Scientist: The target is a polyketide cyclase/dehydrase and lipid transport protein from Cyanidiaceae, or possibly one domain of it.

Target: MPTATYSTLIHADFDDIWGMLLDKVQQPQKWMPGVERVELSEVGASNPSSNSEKWERCVWFQDGSLVRERITIDEANRAIVVEPLNDQRYTGYVSTVLLRCPVAGHALGAHVLVRTLDFRAKRRLTDEEIAQGEVMASKVKESILALKYEAESHEEGGG

Starting binder: NDDEEERAEEILNKFFQKLIKKLRGKSAFYAFIAIKLFSNAFFFKNIDDVLKFVNEDDIDDRFEKYLKEVEGVLDDLRDD

This is the structural model for those sequences.
């Protein structure tokens, strides 16, 4: 059962970090190789008292494969949850939560980004499928640190 | 100060890893709620609070106590 979580401190403008998270969700062709087409469809606007939006993201790849995911965006709480919809091996989620942490005397703060992958097998898995799940979990730390580097590089371009 | 920030990041990582391990197999809702309860408890409203917490001698015991309190709140919400 692949599971991983990692958190880091990011010295960048809070709204810039959130914008980068949204861009990666909404424009996966900018970040993923082999993307031919992306479609986002709002699946159901919750009651206004709900603080989340739900989308289905379909990504068609040049090799003919399709990845379908449920995306939940909670703007008020700065959380994004991605759930696989057409994966025969795993069910579960990847969540990303951004926590505001202002620091006195520091204009940018040191905000906390937490990313969690928690998948469960839908059926008996082969050894290869188990290994693929562990690779997905091992990418959590790399993905969050790459975002940290990108965000901080934008803020330190002059420094 | 950089050493203090690195220690704060290490402690936060250990906290979230322990929390998620206890919630393994639960819905994303529980993990999200646990993280937001952590941020809203006024314990870590900013990095200065984290640095203050990290410099206490009983940090591991305090983290375990807080983790149990958060788990109790989540269990109450689930049972409703």
């Amino acid at each position: 059962m692949p599971t991983a979580t990692y958190s880091t401190l990011i010295h960048a403008d809070f709204d810039d970090i959130w914008g980068m998270l949204l861009d990666k969700v909404q424009q996966p062709q900018k970040w993923m190789p082999g993307v031919e087409r992306v479609e986002l469809s709002e699946v159901g606007a919750s009651n206004p008292s709900s603080n989340s939006e739900k989308w289905e993201r379909c990504v068609w790849f040049q090799d003919g494969s399709l990845v379908r995911e449920r995306i939940t965006i909670d703007e008020a709480n700065r959380a994004i949850v991605v759930e696989p919809l057409n994966d025969q091996r795993y069910t579960g989620y990847v969540s990303t939560v951004l926590l505001r942490c202002p620091v006195a005397g520091h204009a940018l703060g040191a905000h906390v980004l937490v990313r969690t992958l928690d998948f469960r097998a839908k059926r008996r898995l082969t050894d290869e499928e188990i290994a693929q799940g562990e690779v997905m979990a091992s990418k959590v730390k790399e993905s969050i640190l790459a975002l940290k580097y990108e965000a901080e590089s934008h803020e330190e371009g002059g420094g | 100060n950089d050493d203090e920030e690195e220690r704060a990041e290490e402690i936060l990582n250990k906290f979230f890893q322990k929390l998620i391990k206890k919630l393994r197999g639960k819905s994303a809702f529980y993990a999200f709620i646990a993280i937001k309860l952590f941020s809203n408890a006024f314990f870590f409203k900013n990095i200065d609070d984290v640095l203050k917490f990290v410099n206490e001698d009983d940090i591991d015991d305090r983290f375990e106590k807080y983790l149990k309190e958060v788990e109790g709140v989540l269990d109450d919400l689930r049972d409703d």

Where does this minibinder sit?

Colleague: Mainly across a sheet. Its first helix follows the target's strand from Thr3 to Leu9, and its second covers the target's Ala79, Val81, Val97 and Leu99. Every structure and binding effect here is computed, not measured.

Scientist: The first trial makes L23Y and K36Q in the binder. Leu23 grazes the target's Asp118, and Lys36 lies against the target's Asn77, hydrogen-bonding to its backbone. Does predicted binding rise or fall?

Colleague: Neither, most likely, so the start remains the incumbent, our best design so far. Gln36 keeps the hydrogen bond, and Tyr23 stays peripheral.

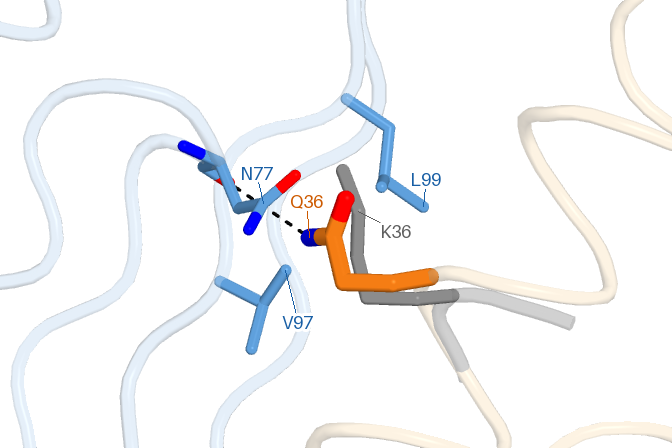
K36Q near Asn77, with the old side chain gray, the new one orange and target residues blue. Dashes in these pictures mark polar contacts in a single prediction; some don't hold up in repeat predictions, and the text doesn't count them.

Scientist: Next are N13V and F16Y. Asn13 touches the target's Tyr6 and hydrogen-bonds with its Ser7 backbone, while Phe16 rests on Ser7 and Val114. Better or worse?

Colleague: Far worse in prediction, with no reliable placement. Valine cannot form side-chain hydrogen bonds, and tyrosine may bury a hydroxyl; either could be responsible.

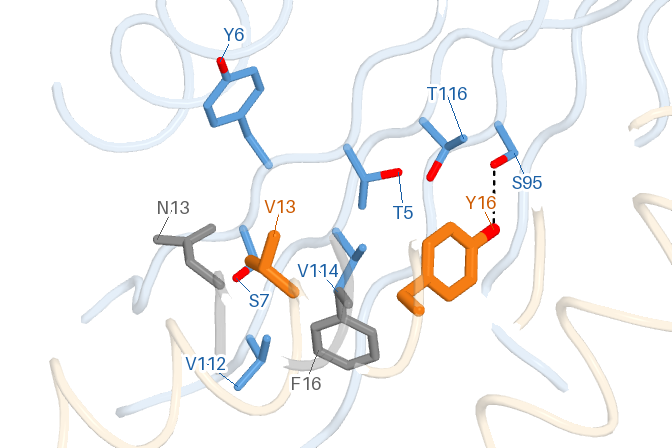
N13V and F16Y near the target's Tyr6, Ser7 and Val114.

Scientist: F16W and K36A replace the ring on the target's Val114 and the lysine on its Asn77. Worth synthesizing?

Colleague: No, predicted binding is worse and the pose uncertain. Tryptophan may be too bulky, though alanine also removes most of the side chain at 36.

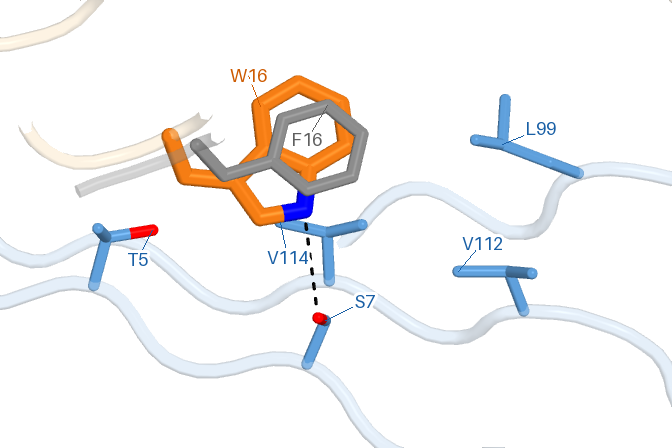
F16W near the target's Ser7, Leu99 and Val114.

Scientist: Is R24Q with K36P expected to bind any differently? Arg24 leans on the target's Thr3, and Lys36 on its Asn77.

Colleague: Essentially no differently, by prediction. Gln24 adds a hydrogen bond to Thr3, while Pro36 loses its bond to Asn77. Those may offset each other, or both may matter little.

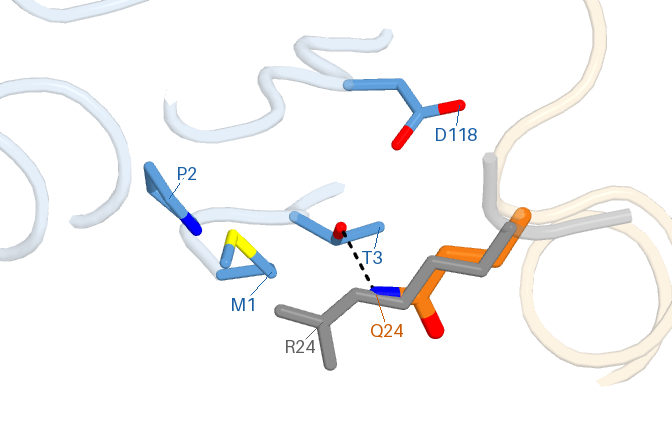
R24Q near the target's Thr3 and Asp118.

Scientist: How does N13D with A28L compare? Asn13 bonds to the target's Ser7, and Ala28 sits against its Val81 and Tyr93.

Colleague: It is predicted to fall short of the incumbent, without a dependable pose. Aspartate lacks asparagine's hydrogen-bond donor, and leucine may overfill alanine's space.

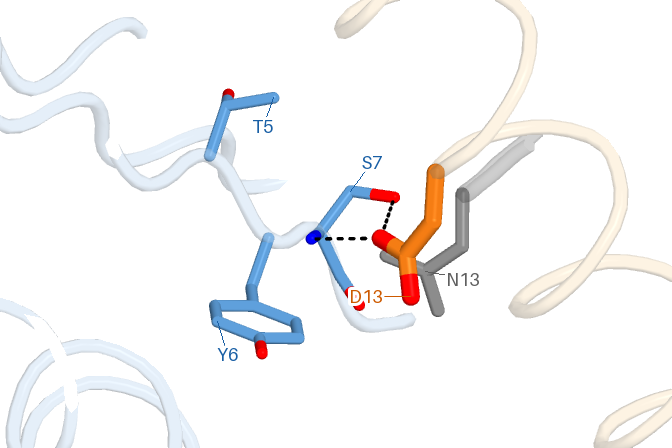
N13D near the target's Tyr6 and Ser7.

Scientist: N13K and S39T alter that same Ser7 partner and a serine touching the target's Leu99. Weaker or stronger?

Colleague: Much weaker, the prediction says, and again the placement is uncertain. Every Asn13 replacement has fared poorly, suggesting that a short, neutral amide suits the strand's backbone, although each came with another mutation.

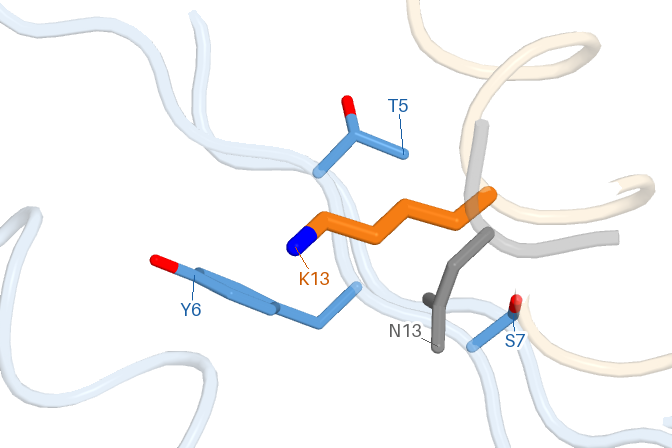
N13K near the target's Thr5, Tyr6 and Ser7.

Scientist: Would I20V with K36R be expected to raise or lower binding? Ile20 contacts the target's Thr5 and Thr116, and Lys36 its Asn77.

Colleague: It is predicted to stay about the same. Val20 reaches both threonines, and Arg36 only brushes Asn77. The hydrogen bond there again looks dispensable.

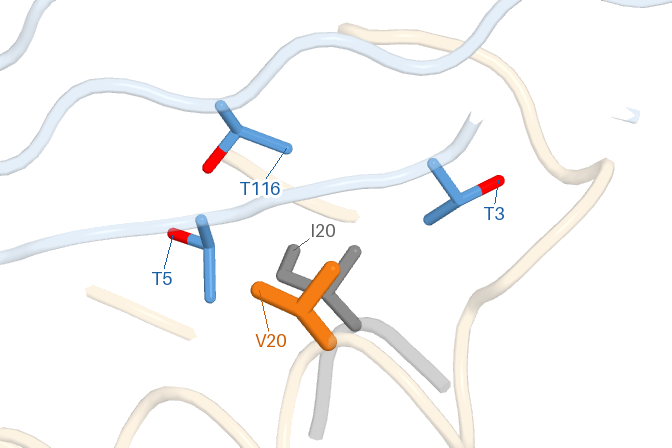
I20V near the target's Thr5 and Thr116.

Scientist: Now I20H and L23A, changing the isoleucine on those threonines and the leucine skimming the target's Asp118. Better or worse?

Colleague: Better in prediction, making this the incumbent. His20 keeps both threonine contacts, reaches Thr3, and hydrogen-bonds to Thr5 and Asp118. A ring that both packs and bonds plausibly suits this polar patch. Ala23 hardly touches the target, but its contribution can't be separated.

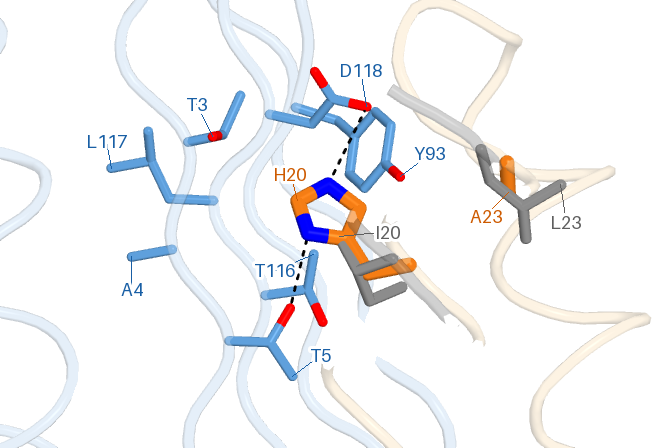
I20H and L23A near the target's Thr5, Thr116 and Asp118.

Scientist: Is E9K with K36R worth making? Glu9 hydrogen-bonds to the target's Thr8 and Leu9 backbone, and Lys36 to its Asn77.

Colleague: No, it is expected to bind far worse. Lys9 loses those bonds and brings a positive charge near the target's Lys148. Arg36 again scarcely meets Asn77, but it was tolerated earlier, so the charge reversal is the likelier cause.

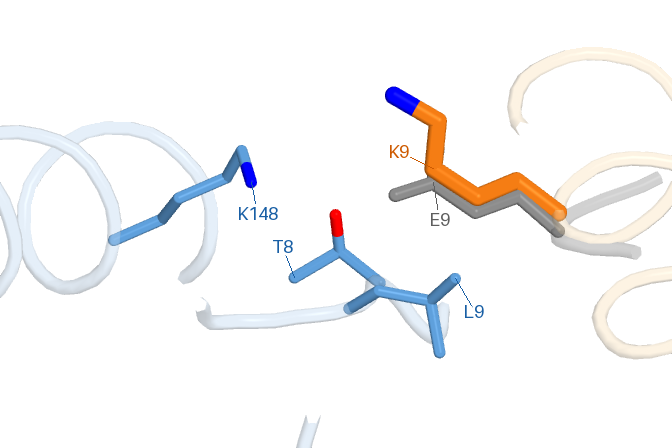
E9K near the target's Thr8, Leu9 and Lys148.

Scientist: Would H20N with F44L change anything? His20 bonds to the target's Thr5 and Asp118, while Phe44 grazes its Arg100 and Pro102.

Colleague: Yes, modelled binding weakens. Leu44 meets the target's Cys101, and Asn20 holds Thr5 but lets go of Thr3, Thr116 and Asp118. Polarity without the ring's coverage may be insufficient.

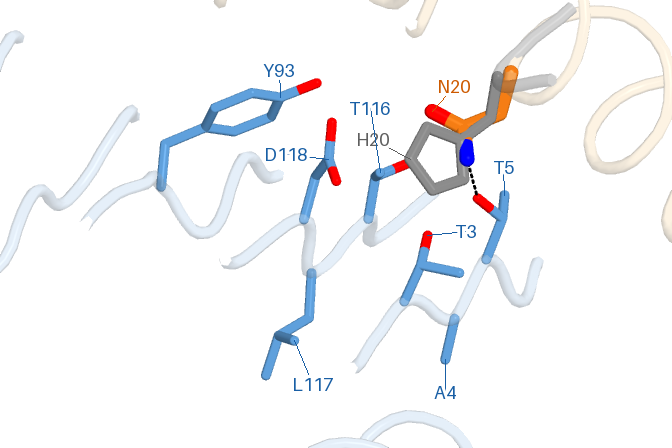
H20N near the target's Thr5, Thr116 and Asp118.

Scientist: How does F32I with K45D compare? Phe32 lies on the target's Asn77 and Ala79; Lys45 has no lasting contact.

Colleague: It outperforms the incumbent in prediction and replaces it. Ile32 keeps both contacts and adds the target's Val97, perhaps a closer hydrophobic fit. The binder's Glu5 also gains a salt bridge to Lys148. Asp45 stays off the target, though it could help indirectly.

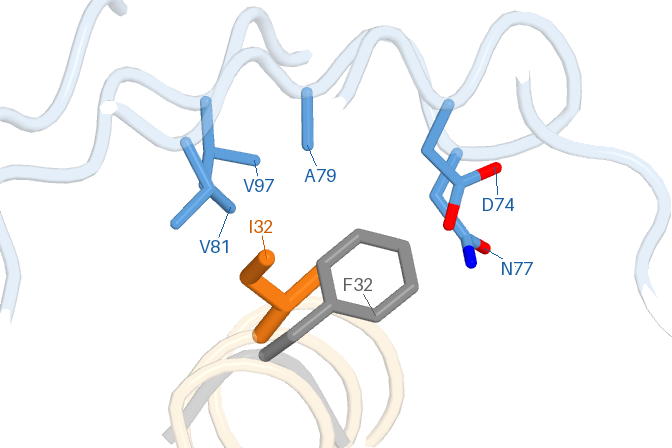
F32I near the target's Asn77, Ala79 and Val97.

Scientist: Q17Y and K36Y replace residues that hydrogen-bond to the target's backbone, at Thr5 and Asn77 respectively. Weaker or stronger?

Colleague: Predicted to be weaker. Both tyrosines make only glancing contact, and the binder's His20 loses its bond to Asp118. Since position 36 has shed its bond harmlessly before, I suspect Gln17 matters more.

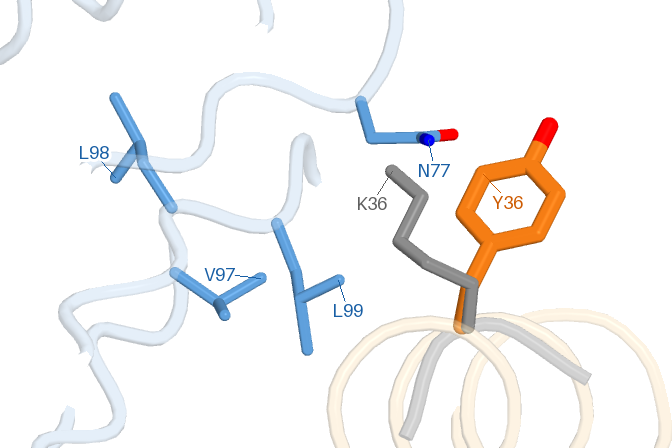
K36Y near the target's Asn77 and Leu99.

Scientist: Is R24L with I33L predicted to raise or lower binding? Arg24 touches the target's Thr3 and bonds to its Met1 backbone; Ile33 brushes its Asn77.

Colleague: Neither, by prediction. Leu24 keeps Thr3 without the Met1 bond, and Leu33 has no stable contact. These edge positions seem forgiving.

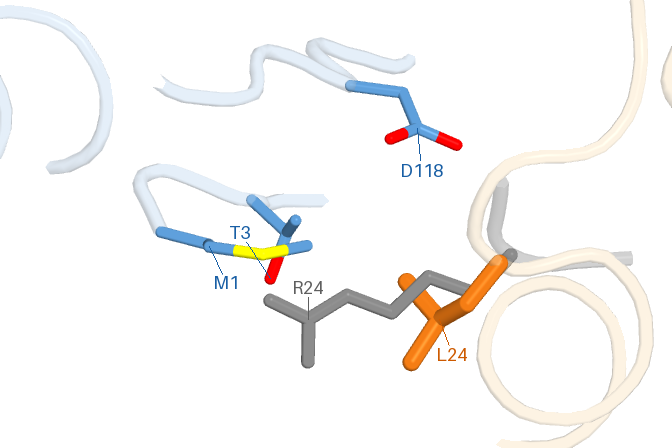
R24L near the target's Met1 and Thr3.

Scientist: F44L and D48M change residues with no persistent target contact in the incumbent. Better or worse?

Colleague: Predicted about the same. Leu44 skims the target's Pro102 and Val103, and Met48 meets its Ala107. These loop contacts apparently add little.

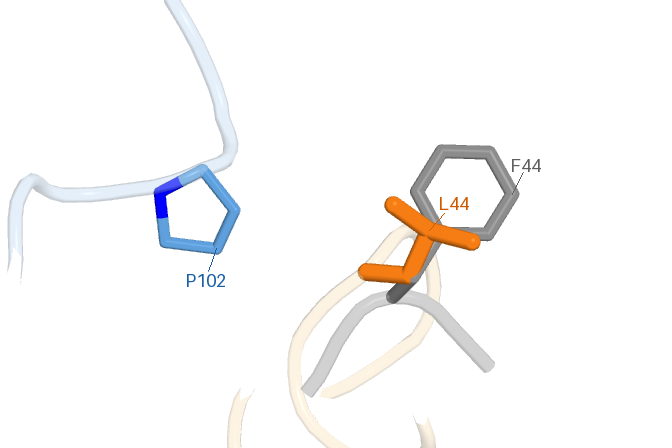
F44L near the target's Pro102.

Scientist: Is A31L with D48M worth synthesizing? Ala31 only just reaches the target's Tyr93, and Asp48 has no regular partner.

Colleague: Probably not; predicted binding looks unchanged. Leu31 settles on Tyr93 and Thr116, while Met48 finds no steady partner. The binder's Ile32 loses Val97 and its Glu5 loses the salt bridge, possibly cancelling any gain.

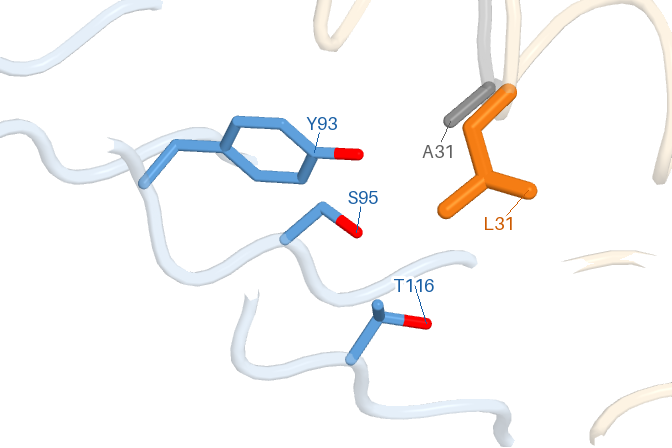
A31L near the target's Tyr93 and Thr116.

Scientist: Would H20N with A28M be expected to bind differently? His20 now contacts the target's Thr116 and Asp118, and Ala28 its Val81 and Tyr93.

Colleague: Yes, far more weakly in prediction. Asn20 bonds to Thr3 and Thr5 but again abandons Thr116 and Asp118. Met28 gains no partners for its extra bulk, so crowding may add to the loss.

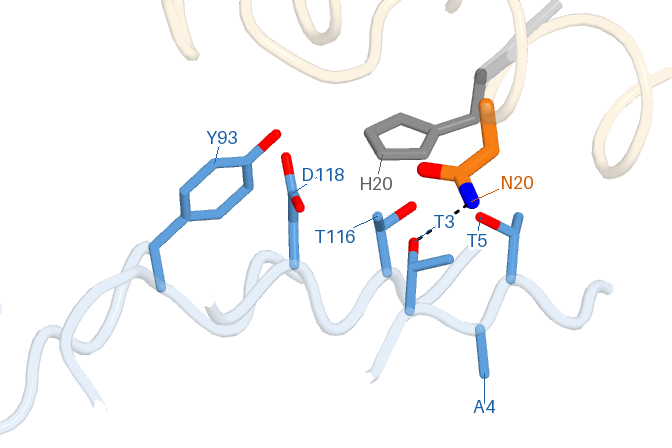
H20N near the target's Thr3, Thr5 and Thr116.

Scientist: How does A23V with D48M compare? Ala23 grazes the target's Asp118, and Asp48 holds nothing consistently.

Colleague: It comes out ahead in predicted binding and becomes the incumbent. Neither new residue steadily touches the target, so direct contacts don't explain it. The binder's His20 does shift its packing from Asp118 toward Thr3 and Thr5.

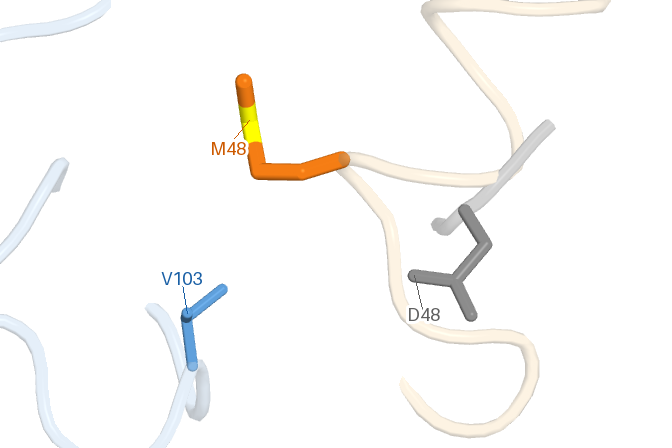
D48M near the target's Val103, with the previous binder overlaid on the new pose.

Scientist: Next, F16T and A28V. Phe16 covers the target's Ser7, Leu99 and Val114, and Ala28 its Val81 and Tyr93. Weaker or stronger?

Colleague: Weaker, as modelled. Thr16 hydrogen-bonds to Ser7 and keeps Val114 but loses Leu99, while Val28 gains no partners. Phenylalanine and alanine may already fit their spaces, though neither mutation is tested alone.

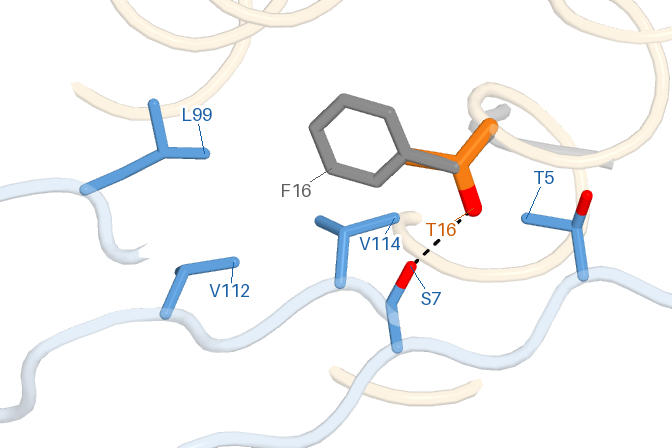
F16T near the target's Ser7, Leu99 and Val114.

Scientist: Would I35Y with K68D be expected to raise or lower binding? Ile35 rests on the target's Val97, Leu99 and Val114; Lys68 has no stable contact.

Colleague: Lower it, by prediction. Tyr35 bonds to Thr116 but loses Leu99, and the binder's Ile32 slips off Val97. The ring probably disturbs the hydrophobic packing, though an indirect effect of Asp68, still off the target, is possible.

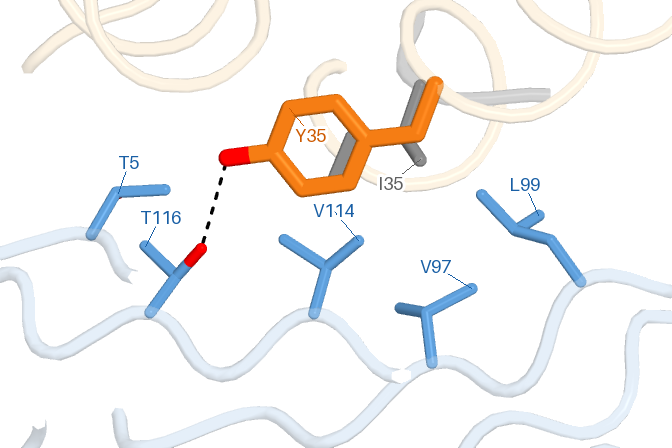
I35Y near the target's Val97, Leu99 and Thr116.

Scientist: Which design is best overall?

Colleague: The one carrying I20H, L23V (by way of alanine), F32I, K45D and D48M. It is predicted to bind far better than the start, with a confidently modelled interface.

Final binder: NDDEEERAEEILNKFFQKLHKKVRGKSAFYAIIAIKLFSNAFFFDNIMDVLKFVNEDDIDDRFEKYLKEVEGVLDDLRDD

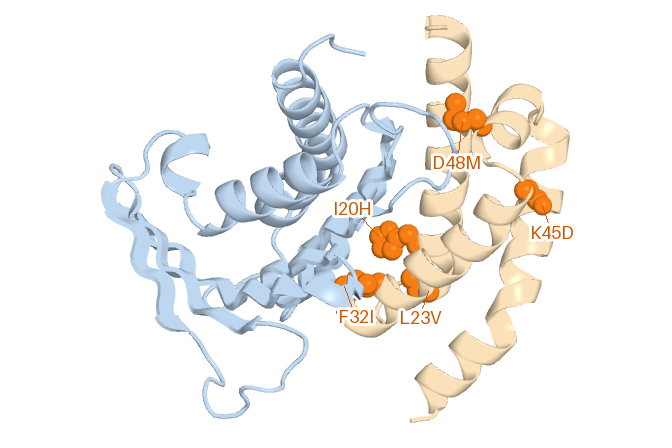
The final complex, with the target pale blue, the binder pale orange and side chains differing from the start as orange spheres.

Scientist: So what does this target want from a binder?

Colleague: The predictions favor polar partners along its first strand and snug hydrophobic ones across the sheet, though paired mutations make individual roles inferences. On the binder's first helix, that means acidic Glu5 and Glu9 near the target's Lys148, and neutral amides, Asn13 and Gln17, bonding to its backbone at Ser7 and Thr5. His20 suits the target's Thr3, Thr5 and Thr116.

The binder's Phe16, Ile32 and Ile35 together cover the target's Val97, Leu99 and Val114, and a small Ala28 fits against its Val81 and Tyr93. Binder positions 24 and 36 tolerate several side chains, while Val23, Asp45 and Met48 come along without a clear direct role.

The predictions argue against a positive charge at binder position 9, replacing its Asn13, Phe16 or Gln17, asparagine at 20, anything bulkier at 28, and tyrosine at 35. They give no reason to trade hydrophobic packing on this sheet for an extra hydrogen bond.